The starting design was an antibody Fv modelled against a Rieske (2Fe-2S) protein from Bacillota. All binding effects and structures described here came from computation, not experiment.

Target sequence: MVDNQKIGEEFVAVADSQSLSEGGFISCLVRKEPVLITRVKEKLYAVSGVCSHAYSELSDGELEGERLYCSLHFACFDVRTGQVLEGPTDKPLKTFEVVESEGRIWIR

Starting design: VH: EVKLVESGEGLVKPGGSLKLSCAASGFTFSEYRMSWVRQTPEKRLDWVAYITDLGKVKYYADTVKGRFTISRDNARNTLYLQMSSLKSEDTAMYYCTRVRGGIGTIFFDVWGTGTTVTVSS VL: DIVMTQSQKFMSTSVGDRVSVTCKASQNIDSAVAWYQQKSGQSPKVVIYSASTRHSGVPDRFTGSGSGTDFTLTISNVQSEDLAEYFCHQFWMIPITFGGGTKLEIK

Predicted complex (target, then binder):
């Protein structure tokens, strides 16, 4: 768990914790970068909101376990690490630090 | 020995329905994504549908979307294609395929023997 | 949809020759191409994937090349058993699409 003192310095609040269920998606902008947030096995993960292969909003895709599938491409990523698991690209997704604190979701 | 064997061939009138099955053996079926590919009488290959290992994520060619449903039963090592509202353009040899994937690649490494669907008035 | 064009429907060659089958994509697809061989009365079999990687068991006289939009399957020292139709396919985006095929005839 990240130190609460650090949460206030560089983290941006993006949503209420209650708005994100298991396997759900939140799409947001953090410092003008598109970000996708999801919950897998009660843990939060945040990755780039756009497929690294070609433009596609990953919030339009599907999650199967930890596997994030693009809606327009056969690209598949491990949502926990951003690593490519399958598909036409070898470029991983950028990941973001995400925490839950005080009923809110915070990202840097 | 890895094998894929399709069944459910038929002659169907336009607007009719047909369900294809594909029996898989020689590999751990539940660990592989699967696909259907058809070959027209003119020998063109058309991708039809794709399903992930657990069956939650499915993709369809635009020409069959809303009419065909891909599904799988991992306990029975069987892939399915439910076809409805069939058209003459759906006439083809239908192949069950195993999808191989990795970083920077997707291809069909195993093809079944095929089953024929004929749509004719 | 990405169109894969194999401009030659038929090619004629002799045993021992070198032949090249071409495939052109309607847009840049990097190396997202595979090649399939289909002999008469048989199901297709993959020979090359990722544009240039030979599938297991494929003779080294089969080579794949190209990136972007232009792709080539080259068969050197052609053998009589190479009589087949050859198809390219792209996996860059949905839907997966195939080339129209090139039928190789051995004299």
């Amino acid at each position: 768990m990240v130190d609460n003192q650090k949460i206030g310095e560089e983290f941006v609040a993006v949503a209420d914790s209650q708005s994100l269920s298991e396997g759900g998606f939140i799409s947001c902008l953090v410092r003008k970068e598109p970000v996708l947030i999801t919950r897998v096995k009660e843990k939060l993960y945040a990755v780039s909101g756009v497929c690294s292969h070609a433009y596609s909003e990953l919030s339009d895709g599907e999650l199967e376990g930890e596997r994030l599938y693009c809606s327009l491409h056969f690209a598949c990523f491990d949502v926990r690490t951003g690593q490519v698991l399958e598909g036409p690209t070898d470029k991983p997704l950028k990941t973001f630090e995400v925490v839950e604190s005080e009923g809110r979701i915070w990202i840097r | 020995e890895v094998k894929l064997v399709e069944s459910g061939e038929g002659l169907v009138k336009p607007g009719g329905s047909l369900k294809l099955s594909c029996a898989a053996s020689g590999f751990t079926f539940s660990e592989y994504r699967m696909s259907w590919v058809r070959q027209t009488p003119e020998k063109r290959l058309d991708w039809v549908a794709y399903i992930t290992d657990l069956g939650k994520v499915k993709y369809y060619a635009d020409t069959v979307k809303g009419r065909f449903t891909i599904s799988r039963d991992n306990a029975r090592n069987t892939l399915y294609l439910q076809m409805s509202s069939l058209k003459s353009e759906d006439t083809a040899m239908y192949y069950c395929t195993r999808v191989r994937g990795g970083i920077g690649t997707i291809f069909f490494d195993v093809w079944g023997t095929g089953t024929t669907v004929t749509v004719s008035s | 949809d990405i169109v894969m064009t194999q401009s030659q429907k038929f090619m004629s060659t002799s045993v021992g020759d070198r032949v090249s089958v071409t495939c052109k994509a309607s847009q840049n697809i990097d190396s997202a191409v595979a090649w399939y061989q289909q002999k008469s009365g048989q199901s297709p079999k993959v020979v090359i994937y990722s544009a240039s990687t030979r599938h297991s068991g494929v003779p080294d006289r089969f080579t794949g090349s190209g990136s972007g939009t232009d792709f080539t399957l080259t068969i050197s020292n052609v053998q009589s058993e190479d009589l087949a139709e050859y198809f390219c396919h792209q996996f860059w985006m949905i839907p997966i699409t195939f080339g129209g095929g090139t039928k190789l005839e051995i004299k």

Residues are numbered sequentially along each chain. CDR-H2 lay against the target strands carrying Glu62, Glu64 and Tyr69, while CDR-H3 made backbone hydrogen bonds to target Gly87 in a nearby loop. CDR-L3 met target His53, Leu72, His73 and Pro88. Both chains surrounded target Phe74, and heavy-chain Arg33 formed a salt bridge with target Glu86.

## Design 1: heavy-chain 50, 103 and 105

Changing heavy-chain Tyr50 to Val (CDR-H2), with Ile103 to Phe and Thr105 to Tyr (CDR-H3), left predicted affinity about the same. Val50 still contacted target Phe74, and Phe103 still lay against target Val84 and Asp90, suggesting some latitude in hydrophobic size. Tyr105 lacked threonine's backbone hydrogen bond to target Gly87. The start remained the working design.

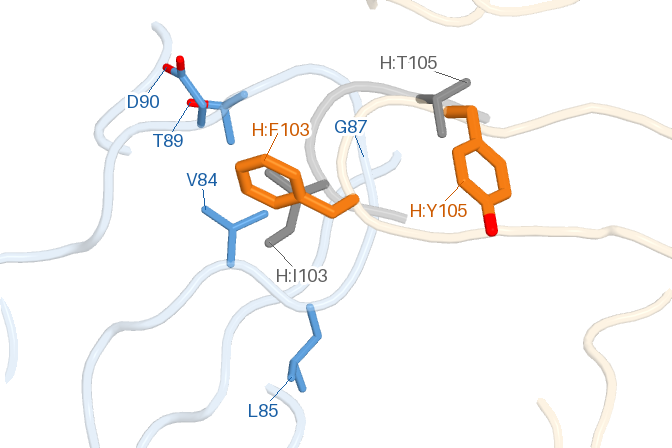
Heavy-chain Ile103 to Phe and Thr105 to Tyr near target Val84, Gly87 and Asp90, with old side chains gray, new ones orange and target residues blue. In every panel, a dashed line is a polar contact in that particular model; the description keeps to bonds found in a majority of the models.

## Design 2: two CDR-H3 glycines

Heavy-chain Gly102 to Asn and Gly104 to Leu were together predicted to be harmless. Both positions kept their backbone hydrogen bonds to target Gly87, so glycine seemed unnecessary there. Leu104 reached target Thr89 and Asp90, perhaps offset by light-chain Trp92 losing its hydrogen bond to target His53. Neither change was kept.

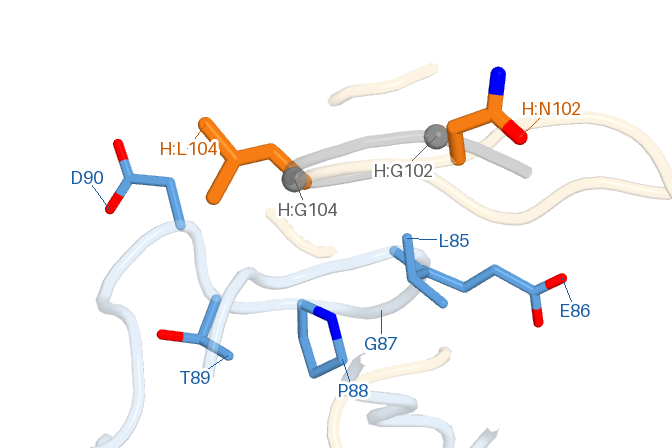
Heavy-chain Gly102 to Asn and Gly104 to Leu beside target Gly87, Thr89 and Asp90.

## Design 3: rings in CDR-H2 and CDR-L3

With heavy-chain Thr52 to Tyr, heavy-chain Lys56 to His and light-chain Ile96 to Tyr, the antibody was predicted to bind far more weakly. It could not be placed reliably and was discarded. Thr52 and Lys56 had hydrogen-bonded to target Glu64, and Ile96 had contacted target Phe74. Rigid rings may have crowded these sites.

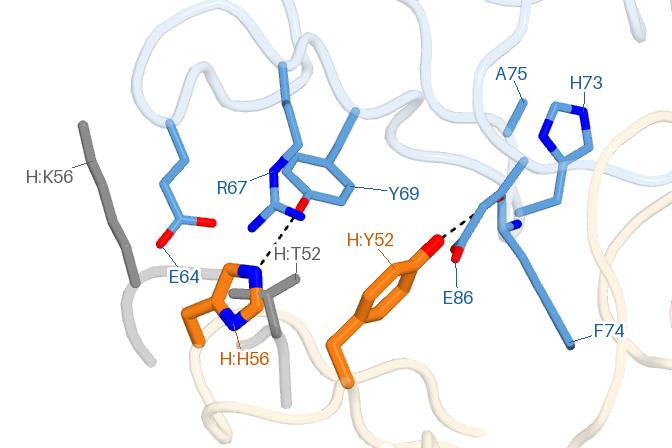
Heavy-chain Thr52 to Tyr and Lys56 to His, with target Glu64, Arg67 and Tyr69.

## Design 4: heavy-chain 101

Heavy-chain Gly101 to Ile, in CDR-H3, was predicted to boost binding. Glycine had only grazed target Glu86, whereas isoleucine rested against it, probably filling spare room along the glutamate's carbon chain. Heavy-chain Arg33 also gained a hydrogen bond to target Tyr69, though heavy-chain Thr105 lost its bond to target Gly87. This became the working design.

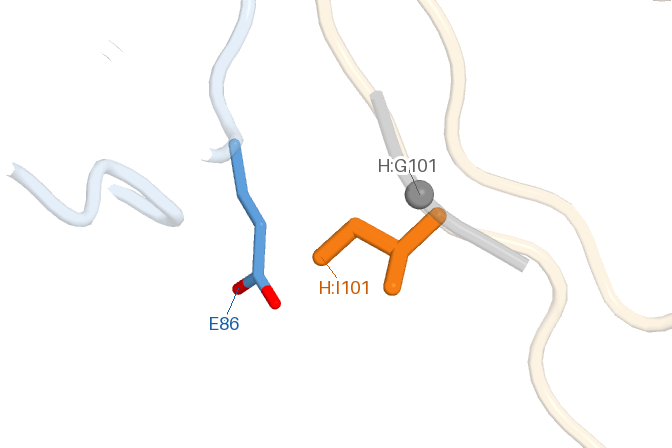
Heavy-chain Gly101 to Ile beside target Glu86.

## Design 5: all three heavy-chain CDRs

Predicted affinity was much lower with heavy-chain Arg33 to Gln, Tyr59 to Glu and Thr105 to Val, and the set was dropped. No dependable binding geometry emerged. Glutamine could not replace Arg33's salt bridge to target Glu86, and Glu59 put an acid where tyrosine had contacted target Phe74 and the Cys70 backbone. Either seemed likelier to matter than altering the barely engaged Thr105.

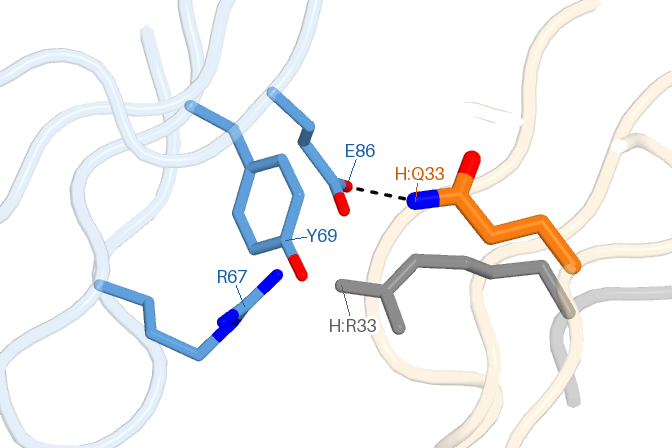
Heavy-chain Arg33 to Gln, with target Arg67, Tyr69 and Glu86.

## Design 6: aromatics in both CDR3 loops

Heavy-chain Ile106 to Phe plus light-chain Phe91 to Trp gave a design predicted to bind much more tightly. Phe106 retained isoleucine's contact with target Phe74. Phe91 had merely brushed target Phe74 and Pro88, but the larger tryptophan settled against both and against Gly87, plausibly filling the space better. Light-chain Trp92 also regained its hydrogen bond to target His53. Both changes joined the working design.

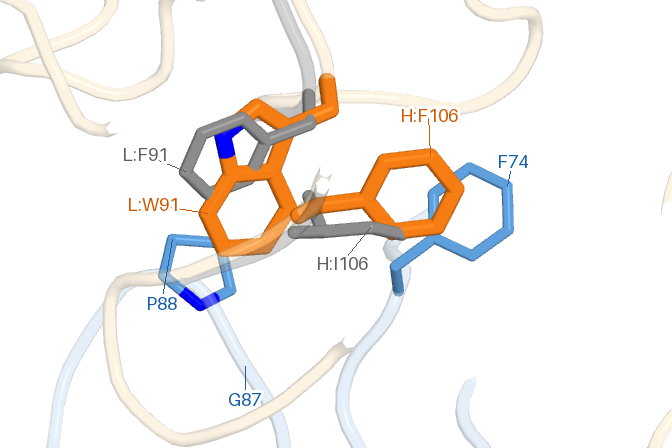
Light-chain Phe91 to Trp and heavy-chain Ile106 to Phe around target Phe74, Gly87 and Pro88.

## Design 7: heavy-chain 52 and 103, light-chain 92

Heavy-chain Thr52 to Tyr, heavy-chain Ile103 to Trp and light-chain Trp92 to His were jointly predicted to be very harmful, and were not kept. The model found no convincing placement. Ile103 had sat against target Val84 and Asp90, and Trp92 against target His53, Pro88 and Thr89. Tyr52 recurred from design 3, making its bulk a suspect, though it was never tested alone.

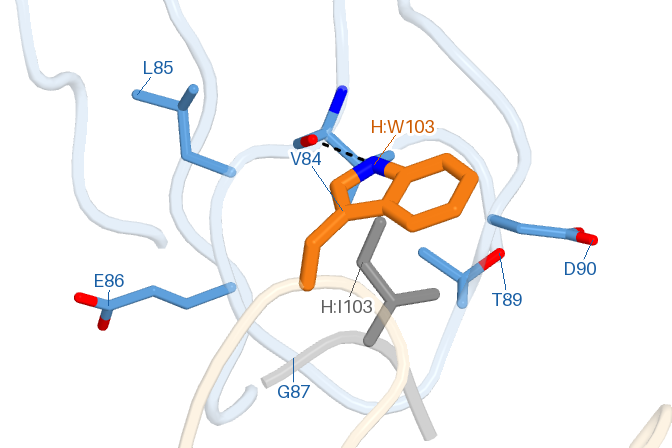
Heavy-chain Ile103 to Trp near target Val84 and Asp90.

## Design 8: the CDR-H2 tip

Changing heavy-chain Asp53 to Phe, Leu54 to Glu and Lys56 to Arg was predicted to diminish binding. Phe53 touched target Arg67 but gave up aspartate's salt bridge to it. Glu54 set a negative charge against target Glu64, and Arg56 lacked lysine's contacts with target Glu62 and the Leu63 backbone. Any of these could have contributed, and the working design stood.

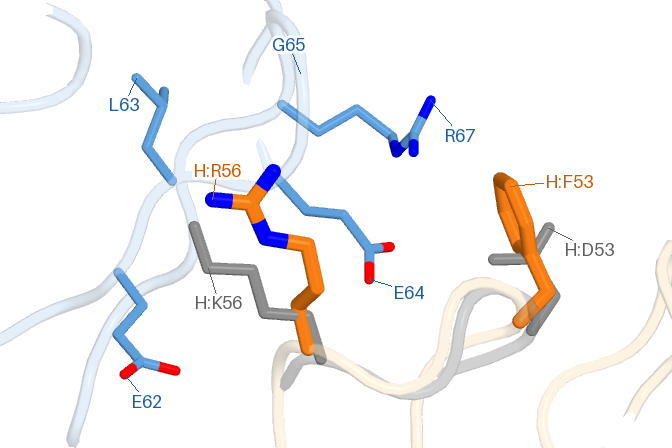
Heavy-chain Asp53 to Phe and Lys56 to Arg, with target Glu62, Leu63, Glu64 and Arg67.

## Design 9: heavy-chain 104

Heavy-chain Gly104 to Lys made little difference to predicted affinity. The backbone hydrogen bond to target Gly87 survived, and lysine touched target Thr89 without pairing with nearby Asp90. That extra contact apparently added little, and Gly104 stayed.

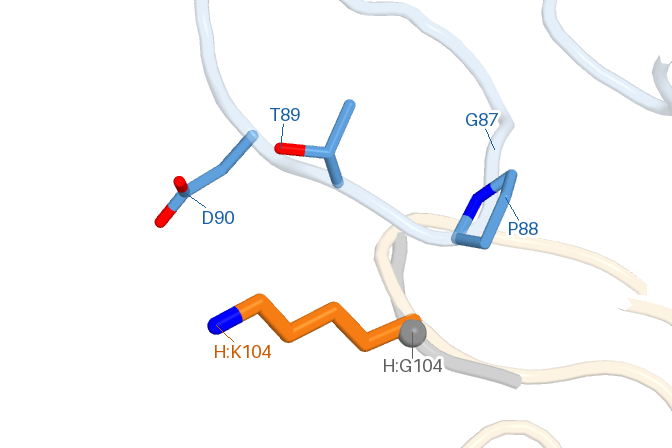
Heavy-chain Gly104 to Lys beside target Gly87, Thr89 and Asp90.

## Design 10: light-chain 91

Reverting light-chain Trp91 to Phe lowered predicted affinity. The smaller ring only skimmed target Phe74 and Pro88, and light-chain Trp92 lost its hydrogen bond to target His53. This isolated a contribution from Trp91, which was retained, but did not establish whether heavy-chain Phe106 also helped.

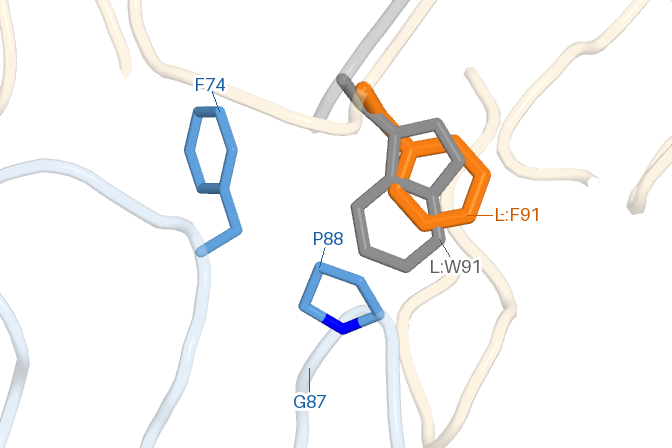
Light-chain Trp91 to Phe, with target Phe74, Gly87 and Pro88.

## Design 11: heavy-chain 33

Heavy-chain Arg33 to Asp, in CDR-H1, was predicted to diminish binding sharply. Arginine had bonded to target Tyr69 and Glu86; aspartate lost both interactions and faced Glu86 with the same charge. Heavy-chain Asp53 also lost its salt bridge to target Arg67. Arg33 stayed, its pairing with Glu86 apparently outweighing its own proximity to positive Arg67.

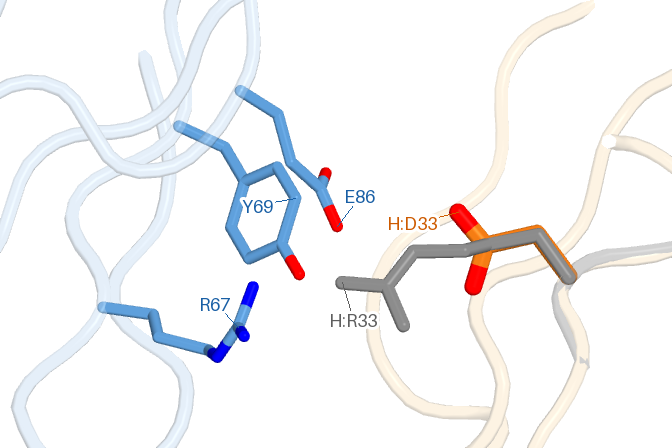
Heavy-chain Arg33 to Asp, with target Arg67, Tyr69 and Glu86.

## Design 12: heavy-chain 54, light-chain 96

The design with heavy-chain Leu54 to Lys and light-chain Ile96 to Phe was predicted to bind more weakly and was set aside. Lys54 still contacted target Glu64 but brought positive charge near target Arg67. Phe96 stayed against target Phe74, while light-chain Ile94 lost its packing with target Leu72 and His73, possibly displaced by the ring.

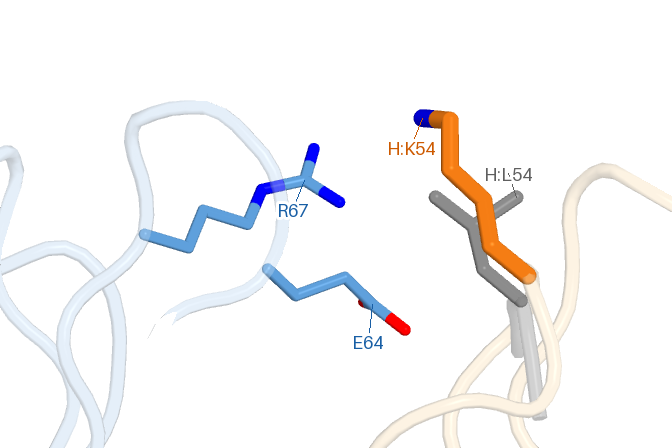
Heavy-chain Leu54 to Lys near target Glu64 and Arg67.

## Design 13: heavy-chain 50 and 56, light-chain 96

Together, heavy-chain Tyr50 to Ser, heavy-chain Lys56 to Arg and light-chain Ile96 to Val were predicted to be harmful. Ser50 and Val96 still reached target Phe74, though presumably covering less of it. Arg56 again missed target Glu62 and Leu63, and the heavy chain lost its Arg33 bond to target Tyr69 and its Asp53 bridge to target Arg67. None of the changes was adopted.

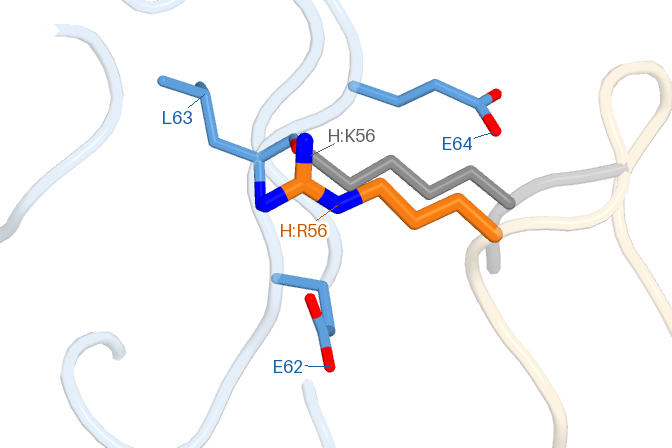
Heavy-chain Lys56 to Arg beside target Glu62, Leu63 and Glu64.

## Design 14: heavy-chain 53, 54 and 104

Heavy-chain Asp53 to Gly, Leu54 to Asp and Gly104 to Arg gave far lower predicted affinity, leaving the working design unchanged. Gly53 forfeited the salt bridge to target Arg67, and Asp54 confronted target Glu64 with like charge, echoing design 8. Arg104 kept the backbone bond to target Gly87 and touched Asp90, so the CDR-H2 changes looked the likelier cause.

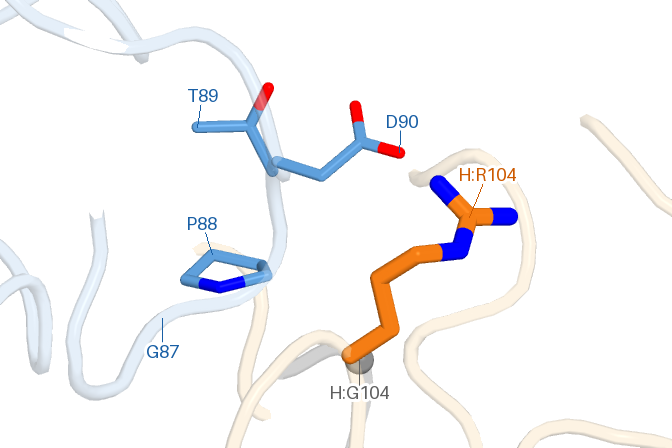
Heavy-chain Gly104 to Arg near target Gly87 and Asp90.

## Design 15: CDR-H3 and CDR-L1

Heavy-chain Gly104 to Lys, heavy-chain Phe107 to Tyr and light-chain Ala32 to Phe were collectively predicted to be helpful. Phe32 reached target His53 and Pro88, where alanine had made no lasting contact, and Lys104 now formed a salt bridge with target Asp90. Position 107 stayed out of steady contact. Light-chain Trp91 and Trp92 lost packing with target Phe74 and Pro88, respectively. Since Lys104 alone had been neutral, the gain probably involved its companions. All three entered the working design.

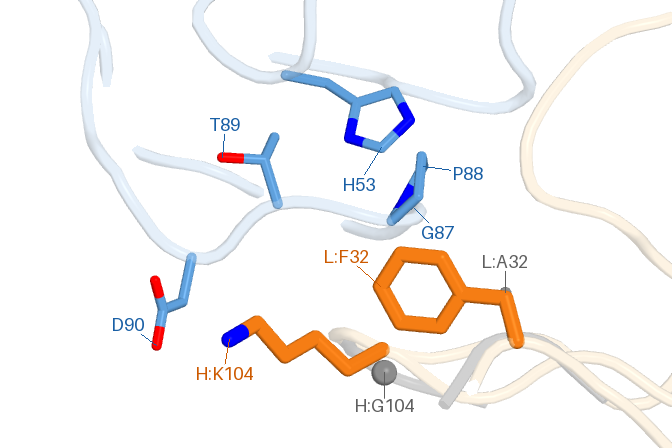
Heavy-chain Gly104 to Lys and light-chain Ala32 to Phe, with target His53, Pro88 and Asp90.

## What the predictions favored

Design 15 was the best overall, confidently placed and predicted to bind far more tightly than the start. It carried heavy-chain Ile101, Lys104, Phe106 and Tyr107, with light-chain Phe32 and Trp91.

Final design: VH: EVKLVESGEGLVKPGGSLKLSCAASGFTFSEYRMSWVRQTPEKRLDWVAYITDLGKVKYYADTVKGRFTISRDNARNTLYLQMSSLKSEDTAMYYCTRVRIGIKTFYFDVWGTGTTVTVSS VL: DIVMTQSQKFMSTSVGDRVSVTCKASQNIDSFVAWYQQKSGQSPKVVIYSASTRHSGVPDRFTGSGSGTDFTLTISNVQSEDLAEYFCHQWWMIPITFGGGTKLEIK

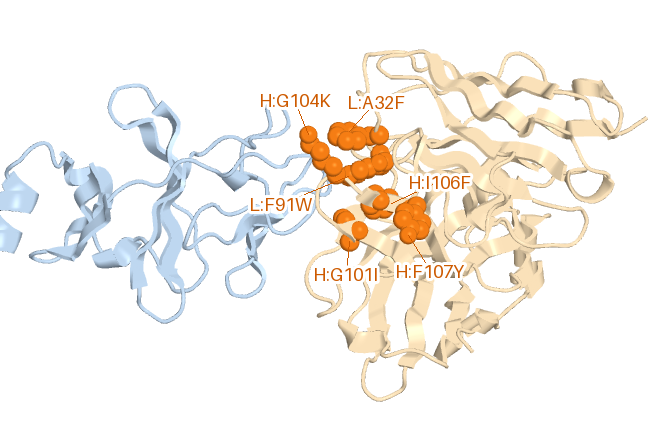
The final complex, with the target pale blue, the antibody pale orange and side chains that differ from the start as orange spheres.

The clearest preferences, each isolated by a single change, were heavy-chain Arg33 to pair with target Glu86, heavy-chain Ile101 to pack beside it, and light-chain Trp91 against target Gly87 and Pro88.

Grouped changes suggested the rest. The predictions favored hydrophobic cover for target Phe74 from heavy-chain Tyr50, Tyr59 and Phe106 and light-chain Ile94 and Ile96, plus aromatics at light-chain 32 and 92 by target His53. Heavy-chain 102 and 104 accepted side chains while their backbones held target Gly87. Along the target's charged strands, the preferred heavy-chain set was small, polar Thr52, acidic Asp53, uncharged Leu54 and flexible Lys56.

Above all, the predictions argued against an acid at heavy-chain 33. More tentatively, they disfavored either charge at heavy-chain 54, losing heavy-chain Asp53, and bulky rings at heavy-chain 52 or light-chain 96.